# Mutating a nanobody against a bacterial ArsR-family transcriptional regulator

Target: MIIDHREATLARQCGHPCLEQVRLGDVLAALSDPVRLSIMCALSDGEERAWGDFCEPVAKSTLSHHMKVLREAGLIVTRHEGTRCFVRRRDEVDEIYPDLVSTVLSLAHRERNAKEGA

Starting nanobody, numbered sequentially along its chain: QVQLVETGGGLVQAGGSLRLSCAASGSITNNYAMGWFRQAPGKEREFVATILLGLGKTYYADSVKGRFTISRDNGKNMVYLQMHSLKPEDTAIYYCAAGRIGSARRPGRIDYWGQGTQVTVSS

Modelled complex:
Amino acid sequence: MIIDHREATLARQCGHPCLEQVRLGDVLAALSDPVRLSIMCALSDGEERAWGDFCEPVAKSTLSHHMKVLREAGLIVTRHEGTRCFVRRRDEVDEIYPDLVSTVLSLAHRERNAKEGA
Amino acid sequence: QVQLVETGGGLVQAGGSLRLSCAASGSITNNYAMGWFRQAPGKEREFVATILLGLGKTYYADSVKGRFTISRDNGKNMVYLQMHSLKPEDTAIYYCAAGRIGSARRPGRIDYWGQGTQVTVSS
């Protein structure tokens, strides 16, 4: 039996909406920004990453803002361990929007590859 | 429905090489990743490698980086795992797996599993 204790625990913590509170418009708005798309592409392997591993061309305070927008839209899960912060893709959202985020990421990866190859 | 069939497992000496193949009999959309998990006796399935079907971007577990290479045929539902510098600790049943991009590292999020193929690395 697989029990999703991680999702239930994180949904009770401040800053993460319950899956029932995730709204399509908020998800689409969160994904409409190039920096947030880049963050989500970096999480496409599903691995949890330390916050400092993101090499975005923005100031740290701006990165924290983008992470907050993604978290509040329900797209990422953040976890603290002492003073360290970690982030992963919130793939539990696929339960309410099958294929939405994965399709956006597929298209975002294609767009990024075309830009880098041009 | 999608069915995944692995081939290429077998017995190999430590330091040797082996290539696994996975064929998908069905349509898998480009928002999916295909990859490999492995399970040693008495252990849980662990992620090995995955490739995003739309672009071909690849990801690896730390334990196999630099030794294993995942690839796919363009326009085909075939995924390969080329294994070099094999160690006895690589001995496991290797499973082909397909799941949505962003979820394909977590066994509980895999939509399709193969039957598995045994890889045994002797010392």
């Amino acid at each position: 039996m697989i029990i999703d204790h991680r999702e239930a625990t994180l949904a009770r913590q401040c800053g993460h909406p319950c899956l029932e509170q995730v709204r399509l418009g908020d998800v689409l708005a969160a994904l409409s920004d190039p920096v947030r798309l880049s963050i989500m592409c970096a999480l496409s392997d599903g691995e949890e990453r330390a916050w400092g591993d993101f090499c975005e061309p923005v100031a740290k305070s701006t990165l924290s803002h983008h992470m907050k927008v993604l978290r509040e839209a329900g797209l990422i899960v953040t976890r603290h361990e002492g003073t360290r912060c970690f982030v992963r893709r919130r793939d539990e959202v696929d339960e309410i929007y099958p294929d939405l985020v994965s399709t956006v990421l597929s298209l975002a990866h294609r767009e990024r590859n075309a830009k880098e190859g041009a | 429905q999608v069915q995944l069939v692995e081939t290429g497992g077998g017995l190999v000496q430590a330091g040797g090489s082996l290539r696994l193949s996975c064929a998908a009999s069905g349509s898998i959309t480009n928002n999916y990743a295909m990859g490999w998990f492995r399970q040693a006796p008495g252990k849980e399935r662990e992620f090995v490698a995955t490739i995003l079907l739309g672009l071909g971007k690849t990801y690896y577990a730390d334990s196999v980086k630099g030794r294993f290479t995942i690839s796919r045929d363009n326009g085909k539902n075939m995924v390969y795992l080329q294994m070099h510098s094999l160690k006895p600790e690589d001995t496991a049943i290797y499973y082909c797996a397909a799941g949505r991009i962003g979820s394909a590292r977590r066994p509980g999020r895999i939509d399709y599993w193969g039957q598995g193929t045994q890889v045994t690395v002797s010392s």

Binding was never measured here; every structure and outcome is a computed prediction.

## Round 1: Asn30Asp/Gly102Lys

Q: The binder's Asn30 (CDR1) makes a backbone hydrogen bond to target Ser106, and its Gly102 (CDR3) bonds backbone to backbone with target Ser44. Would you keep Asn30Asp/Gly102Lys or drop it?

A: Drop it; predicted binding suffers badly. No reliable pose emerges, and either mutation could be responsible.

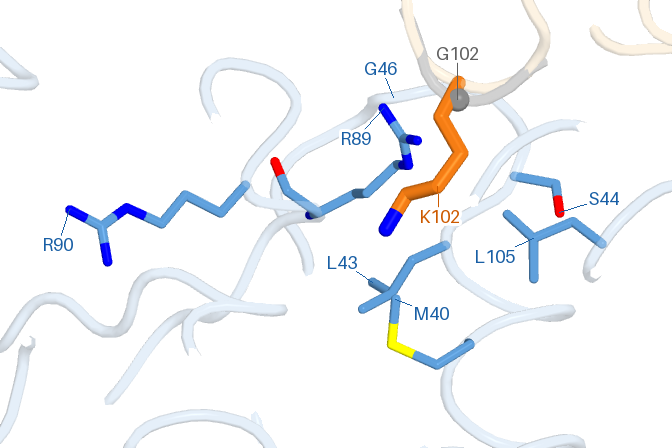
Gly102Lys overlaid on the earlier pose near target Ser44 and Arg89, with the old side chain gray, the new one orange and target residues blue. Here and below, any dashes link polar atoms that lie close in one sampled model; the discussion ignores those that don't recur across predictions.

## Round 2: Gly102Lys

Q: Here only the glycine bonded to target Ser44 changes. True or false: with Gly102Lys, predicted binding falls below that of the working design.

A: True, far below, and the placement is uncertain. Glycine allows close approaches and unusual backbone angles, which this version of CDR3 may need.

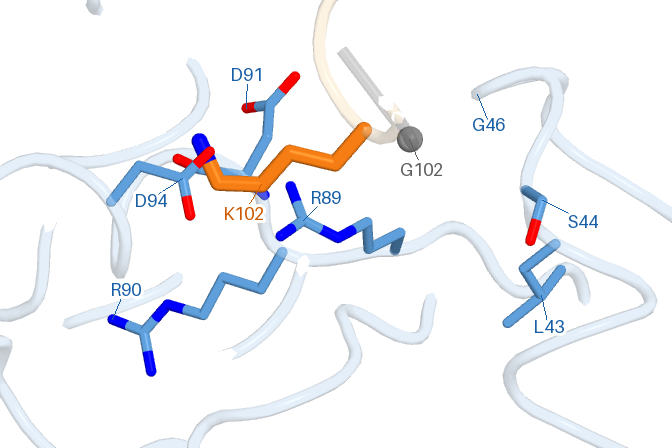
Gly102Lys overlaid on the earlier pose near target Ser44, Asp91 and Asp94.

## Round 3: Asn30Asp

Q: The binder's Asn30 holds target Ser106 through a backbone hydrogen bond. How would you summarise the consequence of Asn30Asp alone?

A: Essentially unaltered predicted binding, so it is set aside. Asp30 keeps that bond and adds a salt bridge to target Arg110. CDR3 loses packing on target Gly46 and Asp91, perhaps cancelling the gain.

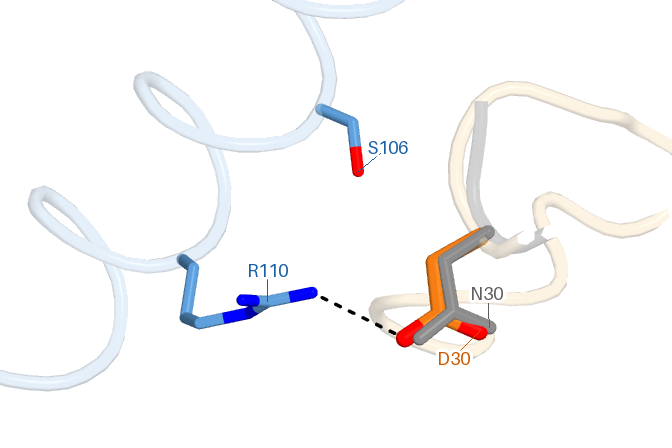
Asn30Asp beside target Ser106 and Arg110.

## Round 4: Asn31Gly

Q: The binder's Asn31 (CDR1) hydrogen-bonds to target Asp99 and Ser102 and rests against target Ser102 and Thr103. Keep Asn31Gly or drop it?

A: Drop it; modelled binding is much poorer, with no dependable pose. Glycine has no side chain to offer this polar patch, so an anchor probably disappears.

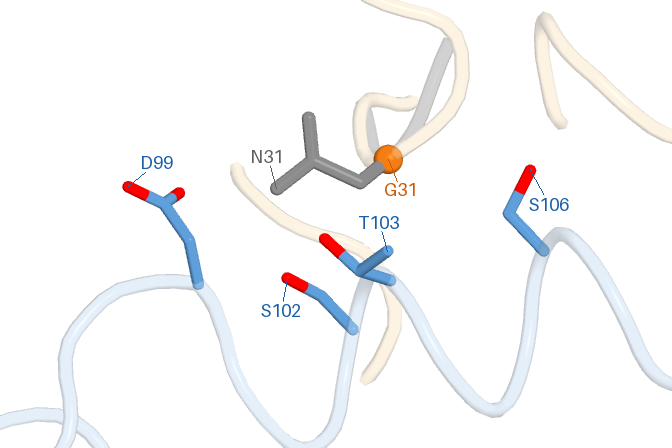
Asn31Gly overlaid on the earlier pose near target Asp99, Ser102 and Thr103.

## Round 5: Ile110Met

Q: The binder's Ile110 (CDR3) has no lasting contact with the target. True or false: Ile110Met lowers predicted binding.

A: True, sharply, and the complex cannot be modelled with confidence. Contacts do not explain this, though the residue may influence loop shape. The starting sequence remains the working design.

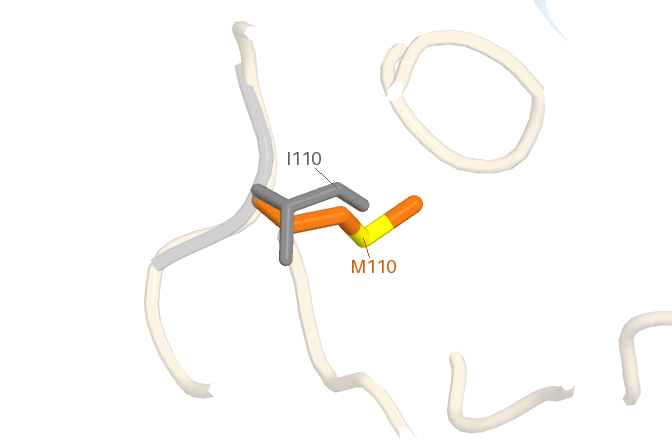
Ile110Met, with no target residue close enough to draw.

## Round 6: Thr29Asn/Ile101Trp

Q: The binder's Thr29 (CDR1) makes no steady contact, while its Ile101 (CDR3) lies against target Ser44, Leu105 and Ser106. What does Thr29Asn/Ile101Trp do to binding?

A: Predicted binding is enhanced, and this becomes the working design. Asn29 also stays out of contact, while Trp101 covers target Ser44, Ser102 and Leu105. The binder's Asn31 trades its hydrogen bond to target Asp99 for bonds to target Thr103, and its Asn30 loses the bond to target Ser106. The broad ring plausibly fills the site better, but neither mutation is tested alone.

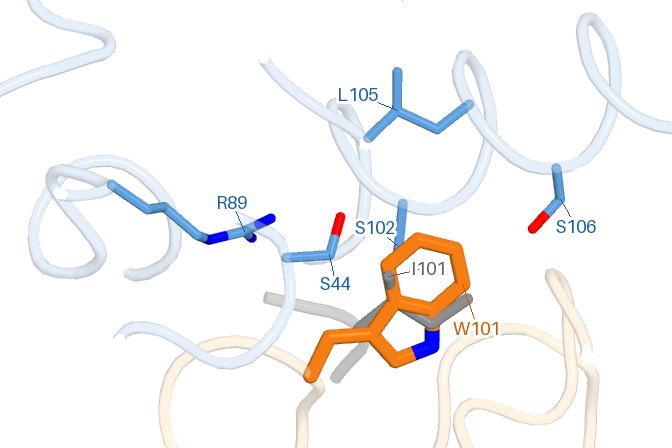
Ile101Trp among target Ser44, Ser102, Leu105 and Ser106.

## Round 7: Asn30Asp/Arg109Lys

Q: The binder's Asn30 now only grazes target Ser106, and its Arg109 (CDR3) brushes target Glu95. Would you keep Asn30Asp/Arg109Lys?

A: Keep it; computed binding improves, so both mutations join the working design. Asp30 pairs with target Arg110, while Lys109 has no regular partner. The salt bridge is a tempting explanation, but it brought no net gain in round 3, and Lys109 may contribute.

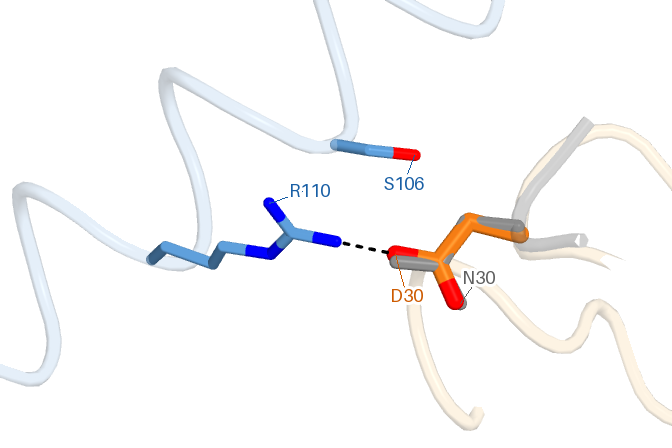
Asn30Asp with target Ser106 and Arg110.

## Round 8: Gly102Lys

Q: The binder's Gly102 still bonds to the backbone of target Ser44. True or false: in the present working design, Gly102Lys weakens predicted binding.

A: False; it is expected to bind about as well, and is not adopted. Lys102 gives up the backbone bond, packs against target Asp91 and Asp94, and forms a salt bridge with the latter. Unlike in round 2, the intervening mutations apparently let the interface absorb this exchange.

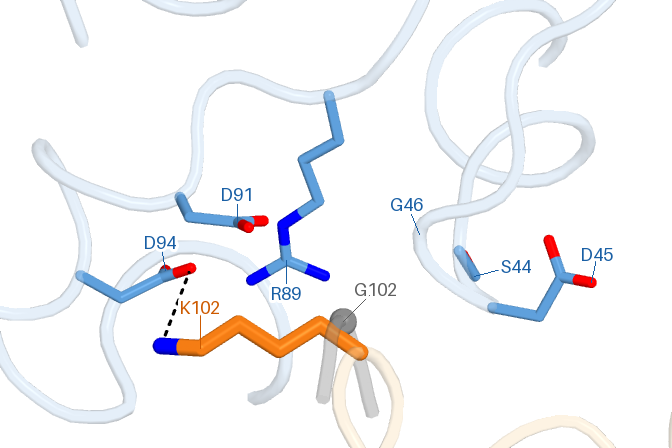
Gly102Lys near target Ser44, Asp91 and Asp94.

## Round 9: Leu52Ala/Leu55Asn

Q: In CDR2, Leu52 sits against target Ser44. Its neighbour Leu55 covers target Cys41, Leu105 and His109, with a backbone hydrogen bond to that histidine. What follows from Leu52Ala/Leu55Asn?

A: Greatly reduced predicted binding and no trustworthy pose, so both leucines stay. Shrinking one and making the other polar probably removes hydrophobic packing, though their shares cannot be separated.

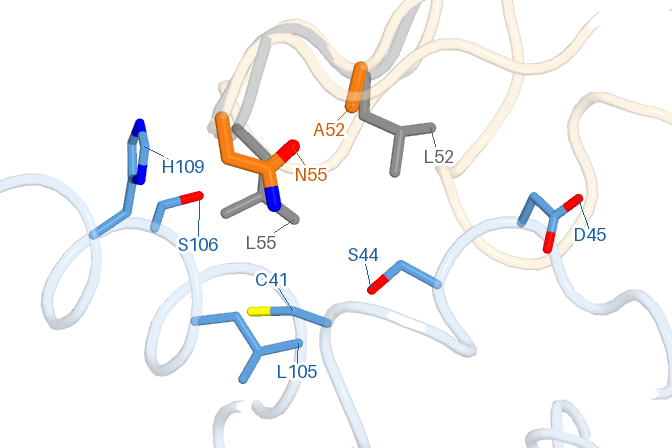
Leu52Ala/Leu55Asn overlaid on the earlier pose near target Cys41, Ser44, Leu105 and His109.

## Round 10: Leu52Val/Arg106Ser

Q: The binder's Leu52 packs against target Ser44, and its Arg106 (CDR3) forms a salt bridge with target Asp91 while lying near the like-charged target Arg6. Keep Leu52Val/Arg106Ser or drop it?

A: Drop it; modelled binding suffers. Val52 scarcely reaches target Ser44, the binder's Leu55 slips off target Leu105, and its Ser106 makes no steady contact. The binder's Lys109 picks up target Asp91, apparently without making up the loss. Either mutation could be the cause.

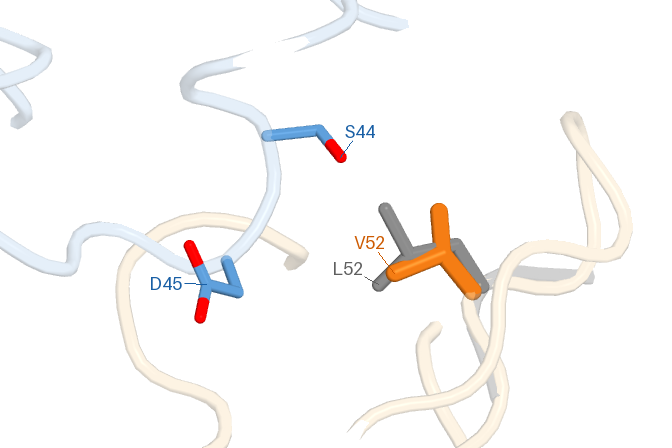
Leu52Val beside target Ser44 and Asp45.

## Round 11: Leu52Trp

Q: This mutation enlarges the leucine that meets target Ser44. True or false: Leu52Trp is predicted to bind less well than the working design.

A: True, by a wide margin, so it is discarded. No convincing pose is found; the ring may be too bulky for the space beside this target loop.

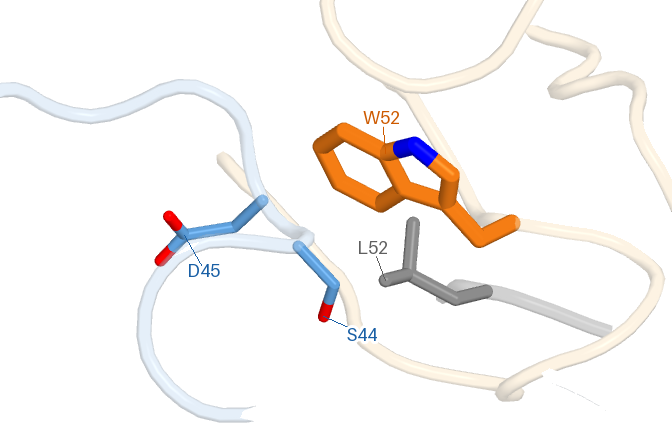
Leu52Trp beside target Ser44 and Asp45.

## Round 12: Leu52Gln

Q: Glutamine is similar in size to the leucine resting on target Ser44, but polar. How would you sum up Leu52Gln?

A: Strongly reduced computed binding, with the pose unresolved, so leucine stays. Taken together, the variants suggest that this position needs both moderate size and a nonpolar surface.

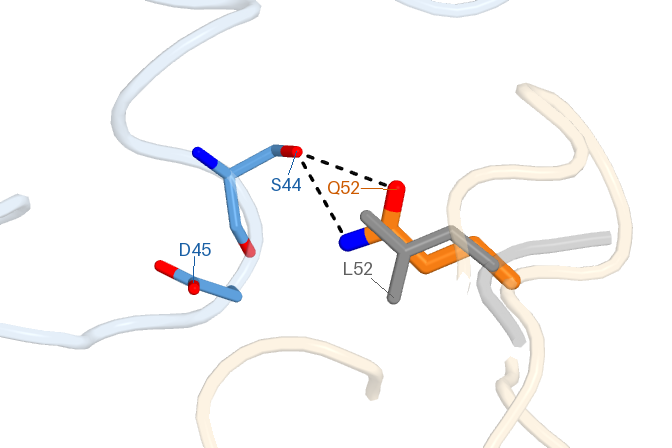
Leu52Gln beside target Ser44 and Asp45.

## Round 13: Gly102Lys/Ile110Met

Q: The binder's Gly102 has its backbone bond to target Ser44, and its Ile110 has no steady partner. Would you keep Gly102Lys/Ile110Met?

A: Keep it; predicted binding improves, and both enter the working design. Lys102 lies against target Asp91, Met110 stays out of contact, and the binder's Arg106 switches its salt bridge from target Asp91 to Glu47, leaving target Arg6 behind. Since Gly102Lys alone was neutral in round 8, Met110 may help CDR3 rearrange in this setting. Each mutation was very damaging in the starting sequence, so context evidently matters.

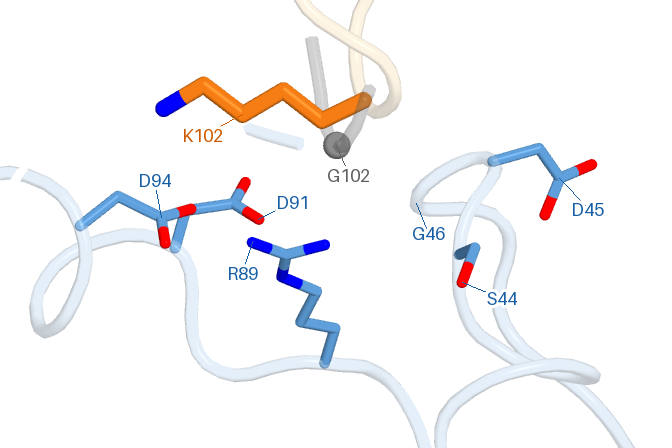
Gly102Lys near target Ser44, Arg89 and Asp91.

## Round 14: Ser103Ala

Q: The binder's Ser103 (CDR3) initially hydrogen-bonded to target Arg89 and Asp94, but now has no persistent contact. True or false: Ser103Ala reduces predicted binding.

A: False; the model has it binding better, and it is carried forward. Ala103 makes no steady contact either, so contacts leave the gain unexplained. Alanine may simply suit the loop's shape.

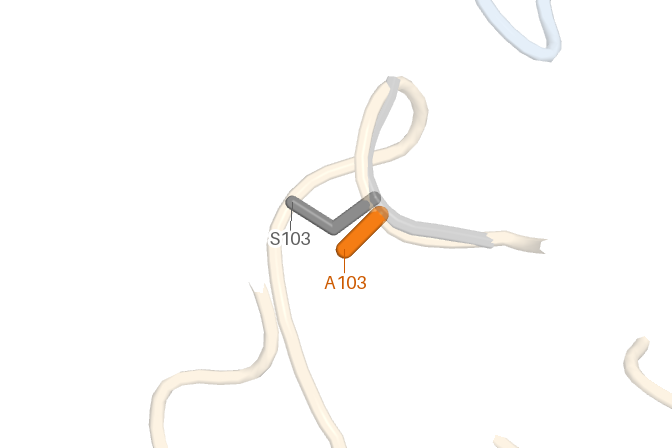
Ser103Ala, with no target residue near enough to show.

## Round 15: Gly54Asn/Trp101Asp

Q: The binder's Gly54 (CDR2) lightly touches target Ser106 and His109, while its Trp101 spans target Ser44, Ser102 and Leu105. What is the consequence of Gly54Asn/Trp101Asp?

A: Much weaker predicted binding and no credible pose, so it is rejected. A small charged residue is probably a poor substitute for the ring against target Leu105, though Asn54 could also crowd the helix.

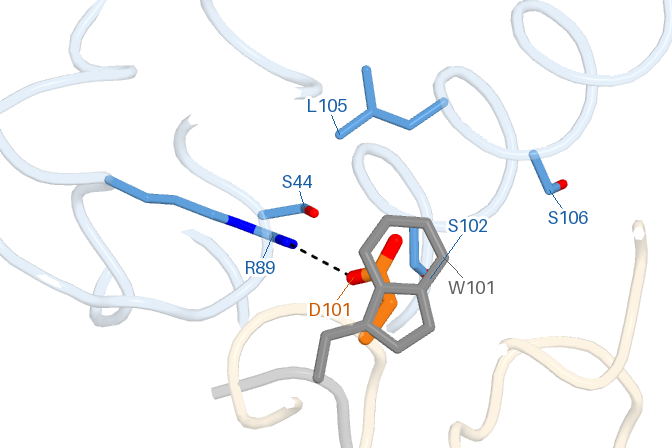
Trp101Asp overlaid on the earlier pose near target Ser44, Ser102 and Leu105.

## What this target wants from a binder

The best design, from round 14, carries Thr29Asn/Asn30Asp/Ile101Trp/Gly102Lys/Ser103Ala/Arg109Lys/Ile110Met. It is predicted to bind far better than the starting nanobody, with a confidently modelled interface.

Final sequence: QVQLVETGGGLVQAGGSLRLSCAASGSINDNYAMGWFRQAPGKEREFVATILLGLGKTYYADSVKGRFTISRDNGKNMVYLQMHSLKPEDTAIYYCAAGRWKAARRPGKMDYWGQGTQVTVSS

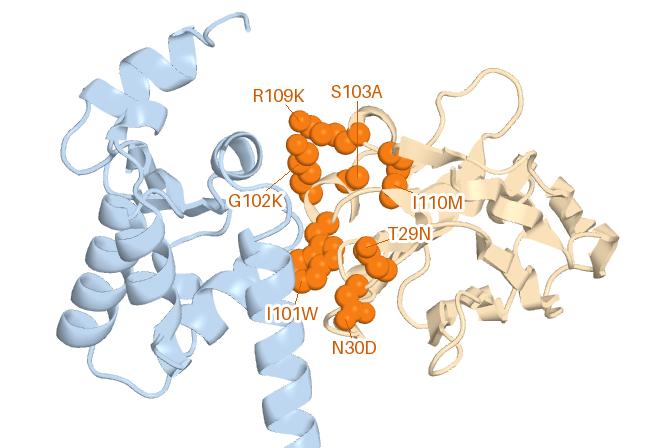
The final complex, with the target pale blue, the binder pale orange and side chains that differ from the start as orange spheres.

The predictions favor a hydrophobic centre, with the binder's Leu52, Leu55 and Trp101 together covering target Cys41, Ser44, Leu105 and His109. Beside it, they favor polar partners for the target helix: the binder's Asn31 hydrogen-bonds to target Ser102 and Thr103, and its Asp30 pairs with target Arg110.

Positive CDR3 side chains suit the target's acidic residues in the final model. The binder's Arg100, Arg105 and Arg106 form salt bridges with target Asp99, Asp45 and Glu47 respectively, and its Lys102 rests on target Asp91.

The predictions argue against stripping the side chain from binder position 31, or putting a bulky or polar residue at 52. Less certainly, because those mutations came in pairs, they disfavor a smaller residue at 52, a polar one at 55 and an acid at 101. Lys102 and Met110 are favored only together and in the later background, so a mutation is best judged within the sequence that will carry it.